The target is a PTS EIIB type-1 domain-containing protein.

Target sequence: MLKALSRVFKMLTQVNPNLVQDVDTIINAIGGMENLVETGACATRLRLTLKDTSIVNQKALKAHGAHGVVIIDERHIQIIYGVKANTYSQEMEERRIKHI

Starting antibody Fv, numbered sequentially along each chain: VH: EVQLQQSGAELVKPGASVKLSCKASGYTFTISRMYWVKQRPGQGPEWIGEITPRSGLIKFNEKFKSKATLTVDKSSSTAYIQLSSLTSEDSAVYYCSSLQQDEEDGDEEEYWGQGTTLTVSS VL: DVVMTQTPKFLLVSAGDRVTITCKASQSVLGWIAWYQQKPGQSPKLLIYYNTFRATGVPDRFTGSGYGTDFTFTISAVQAEDLAVYFCQQQFNVPYTFGGGTKLEIK

In silico complex, binder last:
């Protein structure tokens, strides 16, 4: 019973995303707003420029629903979120502008 | 293999300043987050702040903003905390810690220094 | 600051017992909780990060669960070497605050 309830909870959180909470998780997992230099996305990937990619919590991103995390180099990372990627990118950019 | 070697115990008078060091070895200093924790006897740890050696990013507990200054020296792989205007409330063990992530599987590893005991006494 | 209320403060148990420690955050920290072990005379050691992930080399008898404000740390079968103080820490809102600790003693 408890495992079935946990699975139902996971399904509901995947299907019914809370944009603010989702982006809070992503920003914390990438080391905070201070680490975020540039946001972007393609069809299925969040494409970020960071000050330092070594401090990214990859396990937290995957547990949050990322299908994969690709560290390109010391400053560039791609996070595979599917169709949500553009929505996340837009919210992250709005926060980055306000943070500046 | 990975080591964080902290400076020795300090006995200082109220009103003085002290600079504690944390020398890292056995890993690439610039790929980690370095943070400091204050712990008084019989109490839980208190997070002071962190500094990212490569980028210089700092996150700081506002409680310690006028008390502590965090710096790094990349050439010596050493982190520093300077504590000013010391009082008996600053008597504690101060720990440095390094948080790292395995590049292949993302597993976290966290290494801690042995701690530096600071005693502020008249 | 997020206040972490940790209970119980003290446990005296026998080897093989199941231990449960709870932490309650004064506001949601989502899944950003860590659990530490501090043996007598030693620095803290990370056991669990981001709620449920064990740090490298940590035995699987140590587990974490919860989300939001209510978190649980469990030792499934306590061993004599587990004598320590255990702390939770939230890692979501600066400052990253610790719980008050739970002292675990083995009969």

All structures and binding effects described here are computed, not measured.

With heavy R33→K and E109→L, predicted affinity falls far below that of the starting template. R33 rests against target I55, while E109 has no lasting contact. The mutant cannot be placed reliably on the target, and neither edit can be singled out.

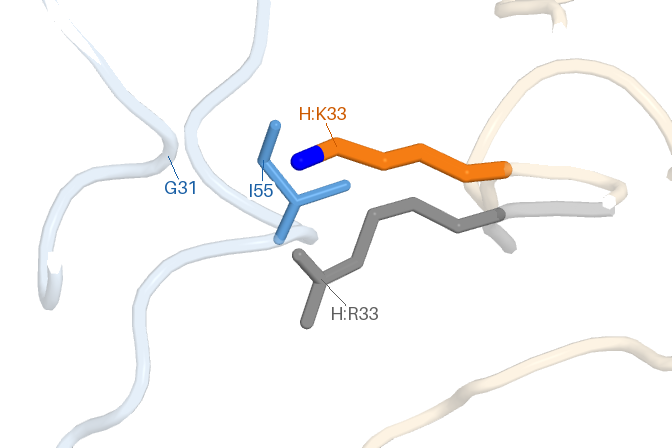
Heavy R33→K overlaid on the template's pose near target G31 and I55, with the old side chain gray, the new orange and the target blue. The close-ups each come from a single predicted structure, whose polar contacts are dashed; the description keeps to bonds found in a majority of the models.

The mutant carrying heavy L57→Y and light Y49→G loses much of its predicted affinity. L57 lies against target E34, N35 and K51, and framework Y49 grazes target K59. No dependable binding arrangement emerges. Crowding by the new ring or loosening by glycine could be responsible.

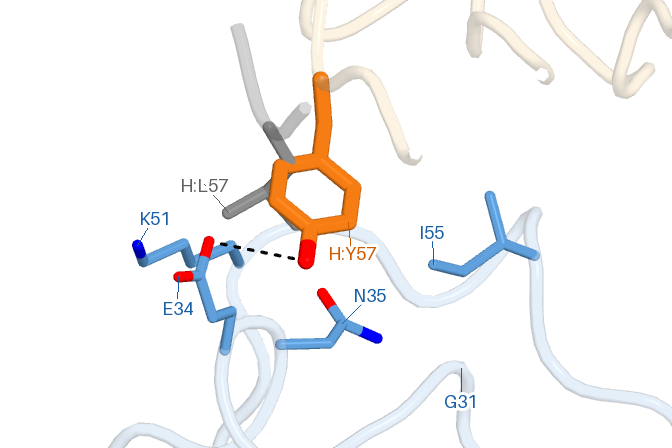
Heavy L57→Y with target G31, E34, N35, K51 and I55.

Heavy R54→D greatly weakens the modelled interaction. This CDR-H2 arginine forms salt bridges with target D52 and E74 and a hydrogen bond to target S54. The mutant's orientation is uncertain, but a carboxylate facing that acidic patch would plausibly be repelled.

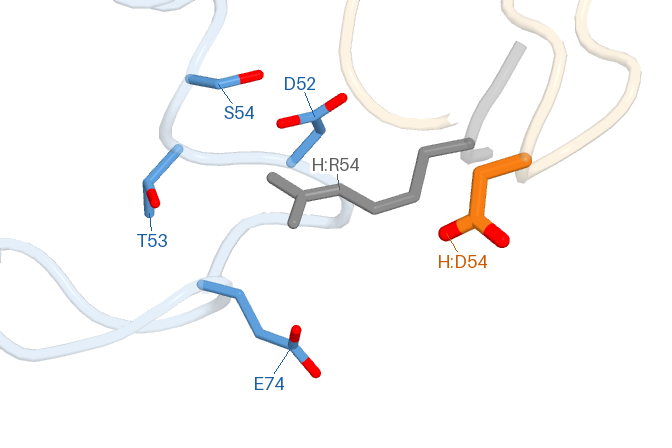
Heavy R54→D overlaid on the template's pose, with target D52, T53, S54 and E74.

With heavy T52→A and light F53→L in place, predicted binding is stronger, and this mutant becomes the template. Alanine still skims target D52 and I55, and leucine keeps phenylalanine's contacts with target K59 and A63. Heavy S55 gains a hydrogen bond to target D52, and light W32 and Y50 reach target T25. Heavy R54 loses its bond to target S54, while heavy L57 and light W32 leave target E34 and N57, respectively. The smaller side chains may let the interface resettle, though their contributions cannot be separated.

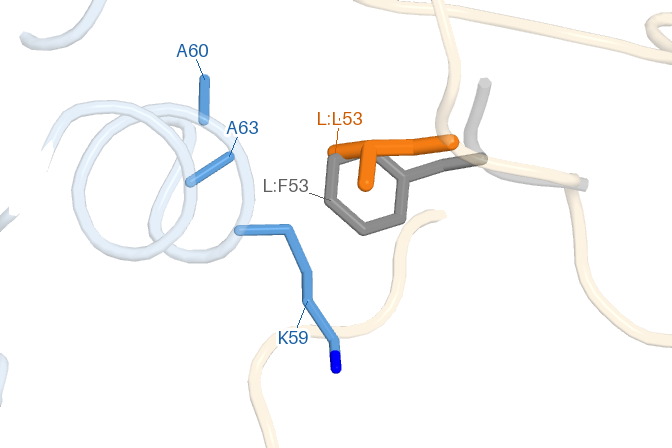
Light F53→L with target K59, A60 and A63.

For light T52→N, predicted affinity shows no real departure from the template, which is retained. Neither polar side chain engages the target consistently.

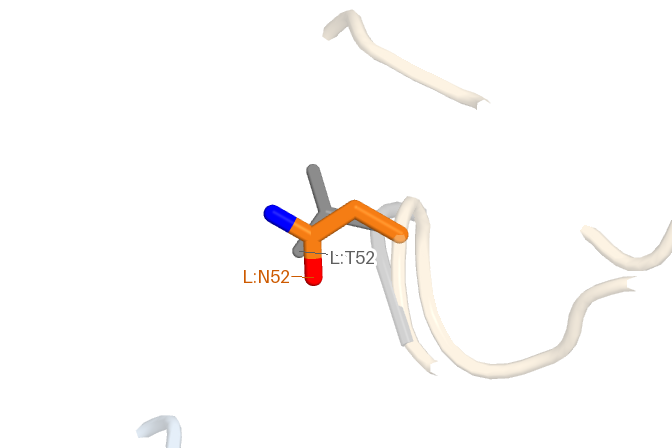
Light T52→N, with no target residue near enough to draw.

The heavy R33→V mutant loses predicted affinity and is set aside. Valine still touches target I55 but cannot make arginine's hydrogen bond to its backbone, and a new contact between heavy Q101 and target N57 does not compensate. This CDR-H1 position may prefer a long, basic side chain.

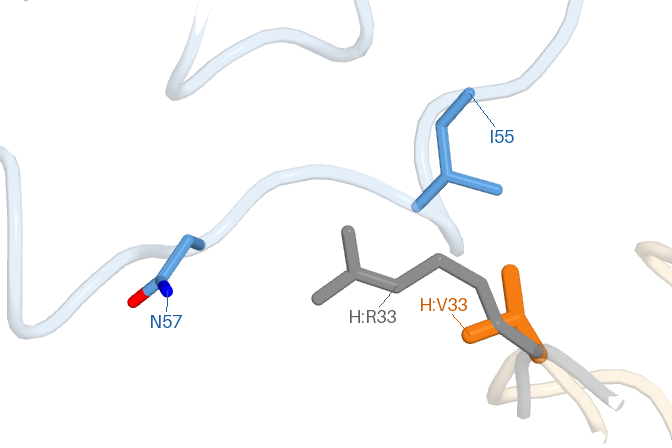
Heavy R33→V with target I55 and N57.

Light Y50→F leaves the modelled interaction essentially alone, so tyrosine stays. Both rings cover target T25, A60 and A63, suggesting that the hydroxyl adds little on this largely nonpolar helical surface.

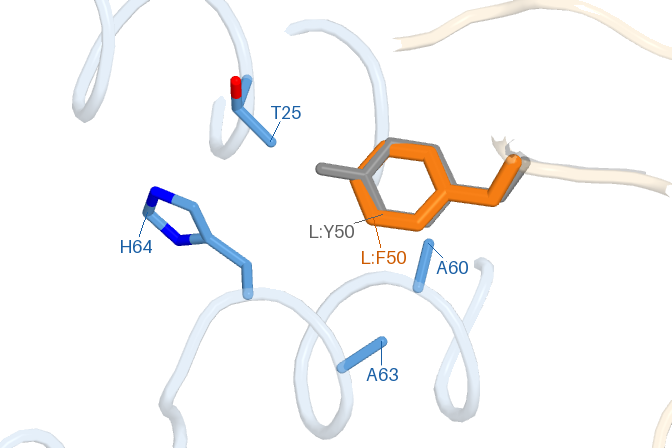
Light Y50→F with target T25, A60, A63 and H64.

With light L30→V and F92→D in place, predicted binding is far weaker than for the template. L30 meets target Q21, whereas the shorter valine only brushes target T25. In CDR-L3, F92 lies across target D24 and N28, but aspartate scarcely reaches N28. Lost packing at either site, or repulsion from target D24, could explain the decline.

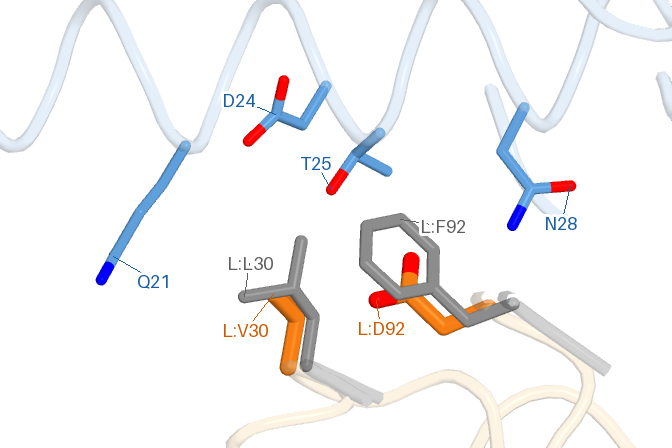
Light L30→V and F92→D with target Q21, D24, T25 and N28.

Heavy I31→K improves predicted affinity and is carried forward. Both residues only graze target S54, so the contacts do not explain the gain. Lysine may simply suit an exposed rim better than isoleucine does.

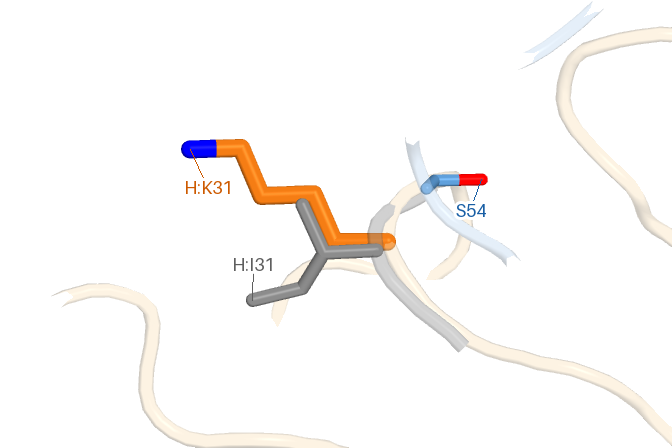
Heavy I31→K with target S54.

The heavy R54→L mutant roughly keeps its predicted affinity, and the template retains arginine. Leucine gives up the salt bridge to target D52, the contact with S54, and hydrogen bonds to T53 and the E74 backbone, yet still lies against D52 and E74. Together with the aspartate result, this suggests that packing and avoiding negative charge matter more than the ion pair.

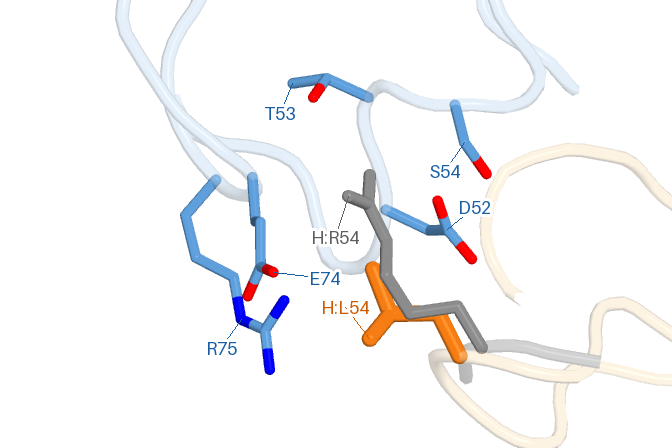
Heavy R54→L with target D52, T53, S54, E74 and R75.

Heavy T30→P with light G31→L strengthens the modelled interaction, giving a new template. Proline, like threonine, only skims target S54, and light position 31 has no persistent contact before or after. Light framework Y67, however, gains a hydrogen bond to target Q21. Either edit could act indirectly by restricting its CDR1 loop.

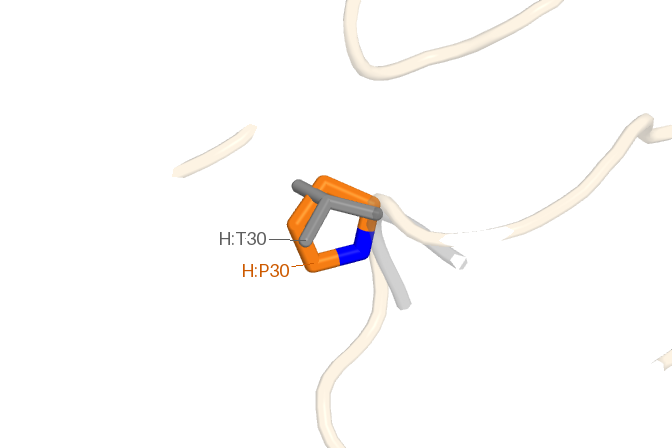
Heavy T30→P, with no target residue near enough to draw.

With heavy R33→K and Q100→F in place, predicted binding is about the same, and the template stands. Lysine touches target I55 more lightly than arginine, while position 100 stays unengaged. Heavy Q101 gains contact with target N57 as heavy R54 loses it with target S54. Lysine appears tolerable here, perhaps because it preserves charge and much of the reach.

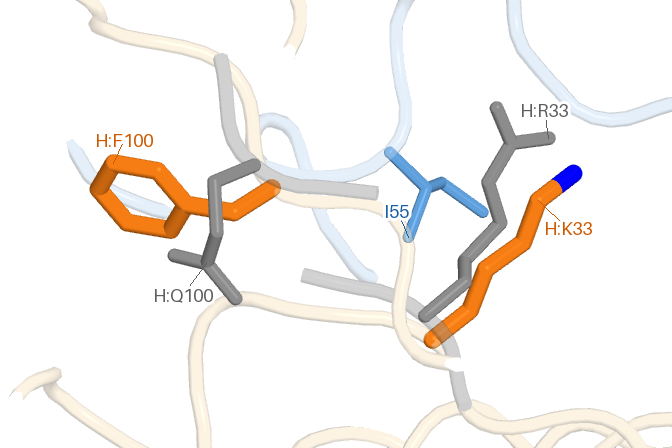
Heavy R33→K and Q100→F with target I55.

For heavy R33→K with E103→K, predicted affinity again matches the template, and neither edit is kept. Contact with target I55 thins, heavy R54 leaves target S54, and position 103 grazes target Q58 with either charge. These tolerated lysine mutants cast suspicion on heavy E109→L in the first mutant, although the template has since changed.

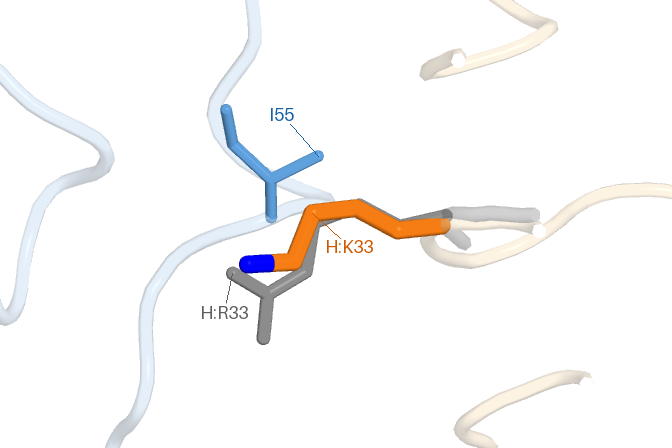
Heavy R33→K with target I55.

The mutant combining heavy A52→F and light Q91→E loses predicted affinity. The new ring presses against target I55, which alanine only brushed, while heavy R33 loses that contact. Heavy R54 also leaves target S54, and heavy S55 loses its bond to target D52. Light position 91 keeps its backbone hydrogen bond to target N28. The ring may crowd its neighbours, though the added charge could also contribute.

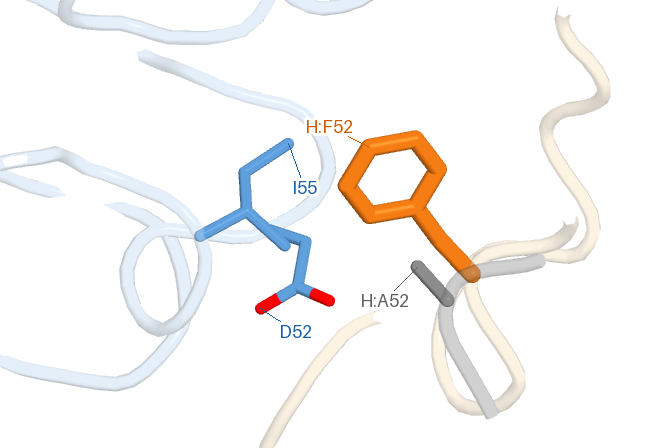
Heavy A52→F with target D52 and I55.

Heavy K59→N with light F92→S greatly weakens the modelled interaction. The shorter asparagine loses lysine's hydrogen bond to the target G31 backbone. Serine abandons target D24 and hardly reaches N28. Heavy R54, S55 and D105 also lose interactions with target S54, D52 and K59, respectively. Both edits remove direct contacts, so either could be costly.

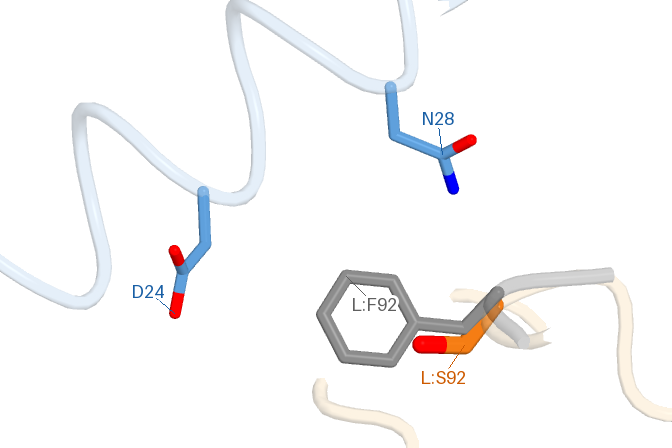
Light F92→S with target D24 and N28.

With heavy S55→K and G106→D in place, predicted binding is far weaker than for the template. Lysine lies against target K51 and D52 but lacks serine's hydrogen bond to D52. Where glycine only skimmed target Q58 and K59, aspartate rests on K59, bonds to it through its own backbone, and forms a salt bridge with target K62. Meanwhile, heavy D105 loses its backbone bond to target K59, and heavy R54 leaves target S54. Repulsion from target K51 or strain in CDR-H3 may outweigh the new contacts.

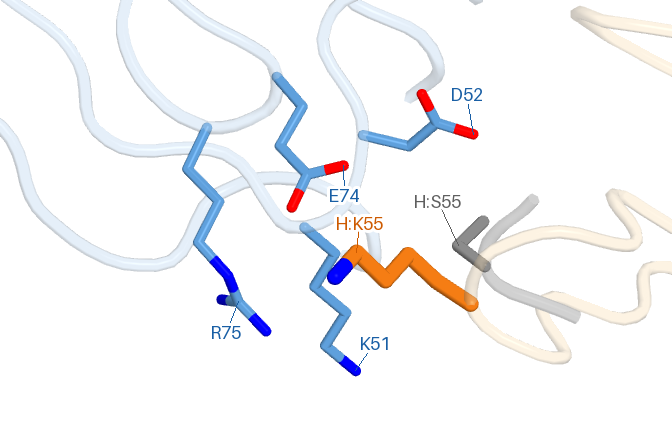
Heavy S55→K with target K51, D52, E74 and R75.

For light F92→A, predicted affinity declines from the template. Alanine loses target D24 and only grazes N28, and heavy R54 loses its contact with target S54. This single edit supports the inference that the ring's broad surface matters, consistent with the aspartate and serine mutants.

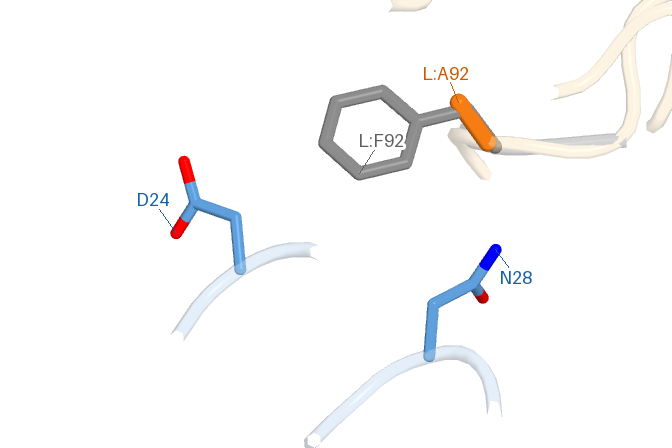
Light F92→A with target D24 and N28.

The best design carries heavy T30→P, I31→K and T52→A with light G31→L and F53→L. It is predicted to bind far better than the starting antibody, with a confidently modelled interface.

Final sequence: VH: EVQLQQSGAELVKPGASVKLSCKASGYTFPKSRMYWVKQRPGQGPEWIGEIAPRSGLIKFNEKFKSKATLTVDKSSSTAYIQLSSLTSEDSAVYYCSSLQQDEEDGDEEEYWGQGTTLTVSS VL: DVVMTQTPKFLLVSAGDRVTITCKASQSVLLWIAWYQQKPGQSPKLLIYYNTLRATGVPDRFTGSGYGTDFTFTISAVQAEDLAVYFCQQQFNVPYTFGGGTKLEIK

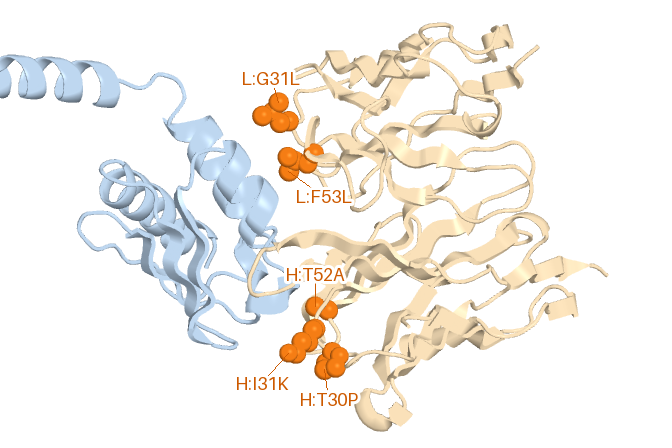
The final complex, with the target pale blue, the binder pale orange and side chains that differ from the start as orange spheres.

Against the target's helices, the predictions favor broad nonpolar side chains from the light chain. F92 covers target D24 and N28, W32 spans target T25, N28, A29 and A60, and either tyrosine or phenylalanine at 50 covers target T25, A60 and A63. Light L30 and L53 extend this surface to target Q21 and K59, although their individual worth is untested.

On the heavy chain, they favor a long basic residue at 33 beside target I55, lysine over isoleucine at 31, and arginine or leucine at 54 against target D52 and E74. More tentatively, they favor a small residue at 52, S55 bonding to target D52, L57 against target N35 and K51, and K59 reaching the target G31 backbone. Heavy Q101 bonds to the backbone of target V56 and Q58, and heavy D107 pairs with target K59, but neither has been varied.

The clearest predicted liabilities are aspartate at heavy 54, valine at heavy 33 and a small side chain at light 92. A new salt bridge does not guarantee a predicted gain, and the favored edits lie mostly at the rim, leaving the central contacts largely in place.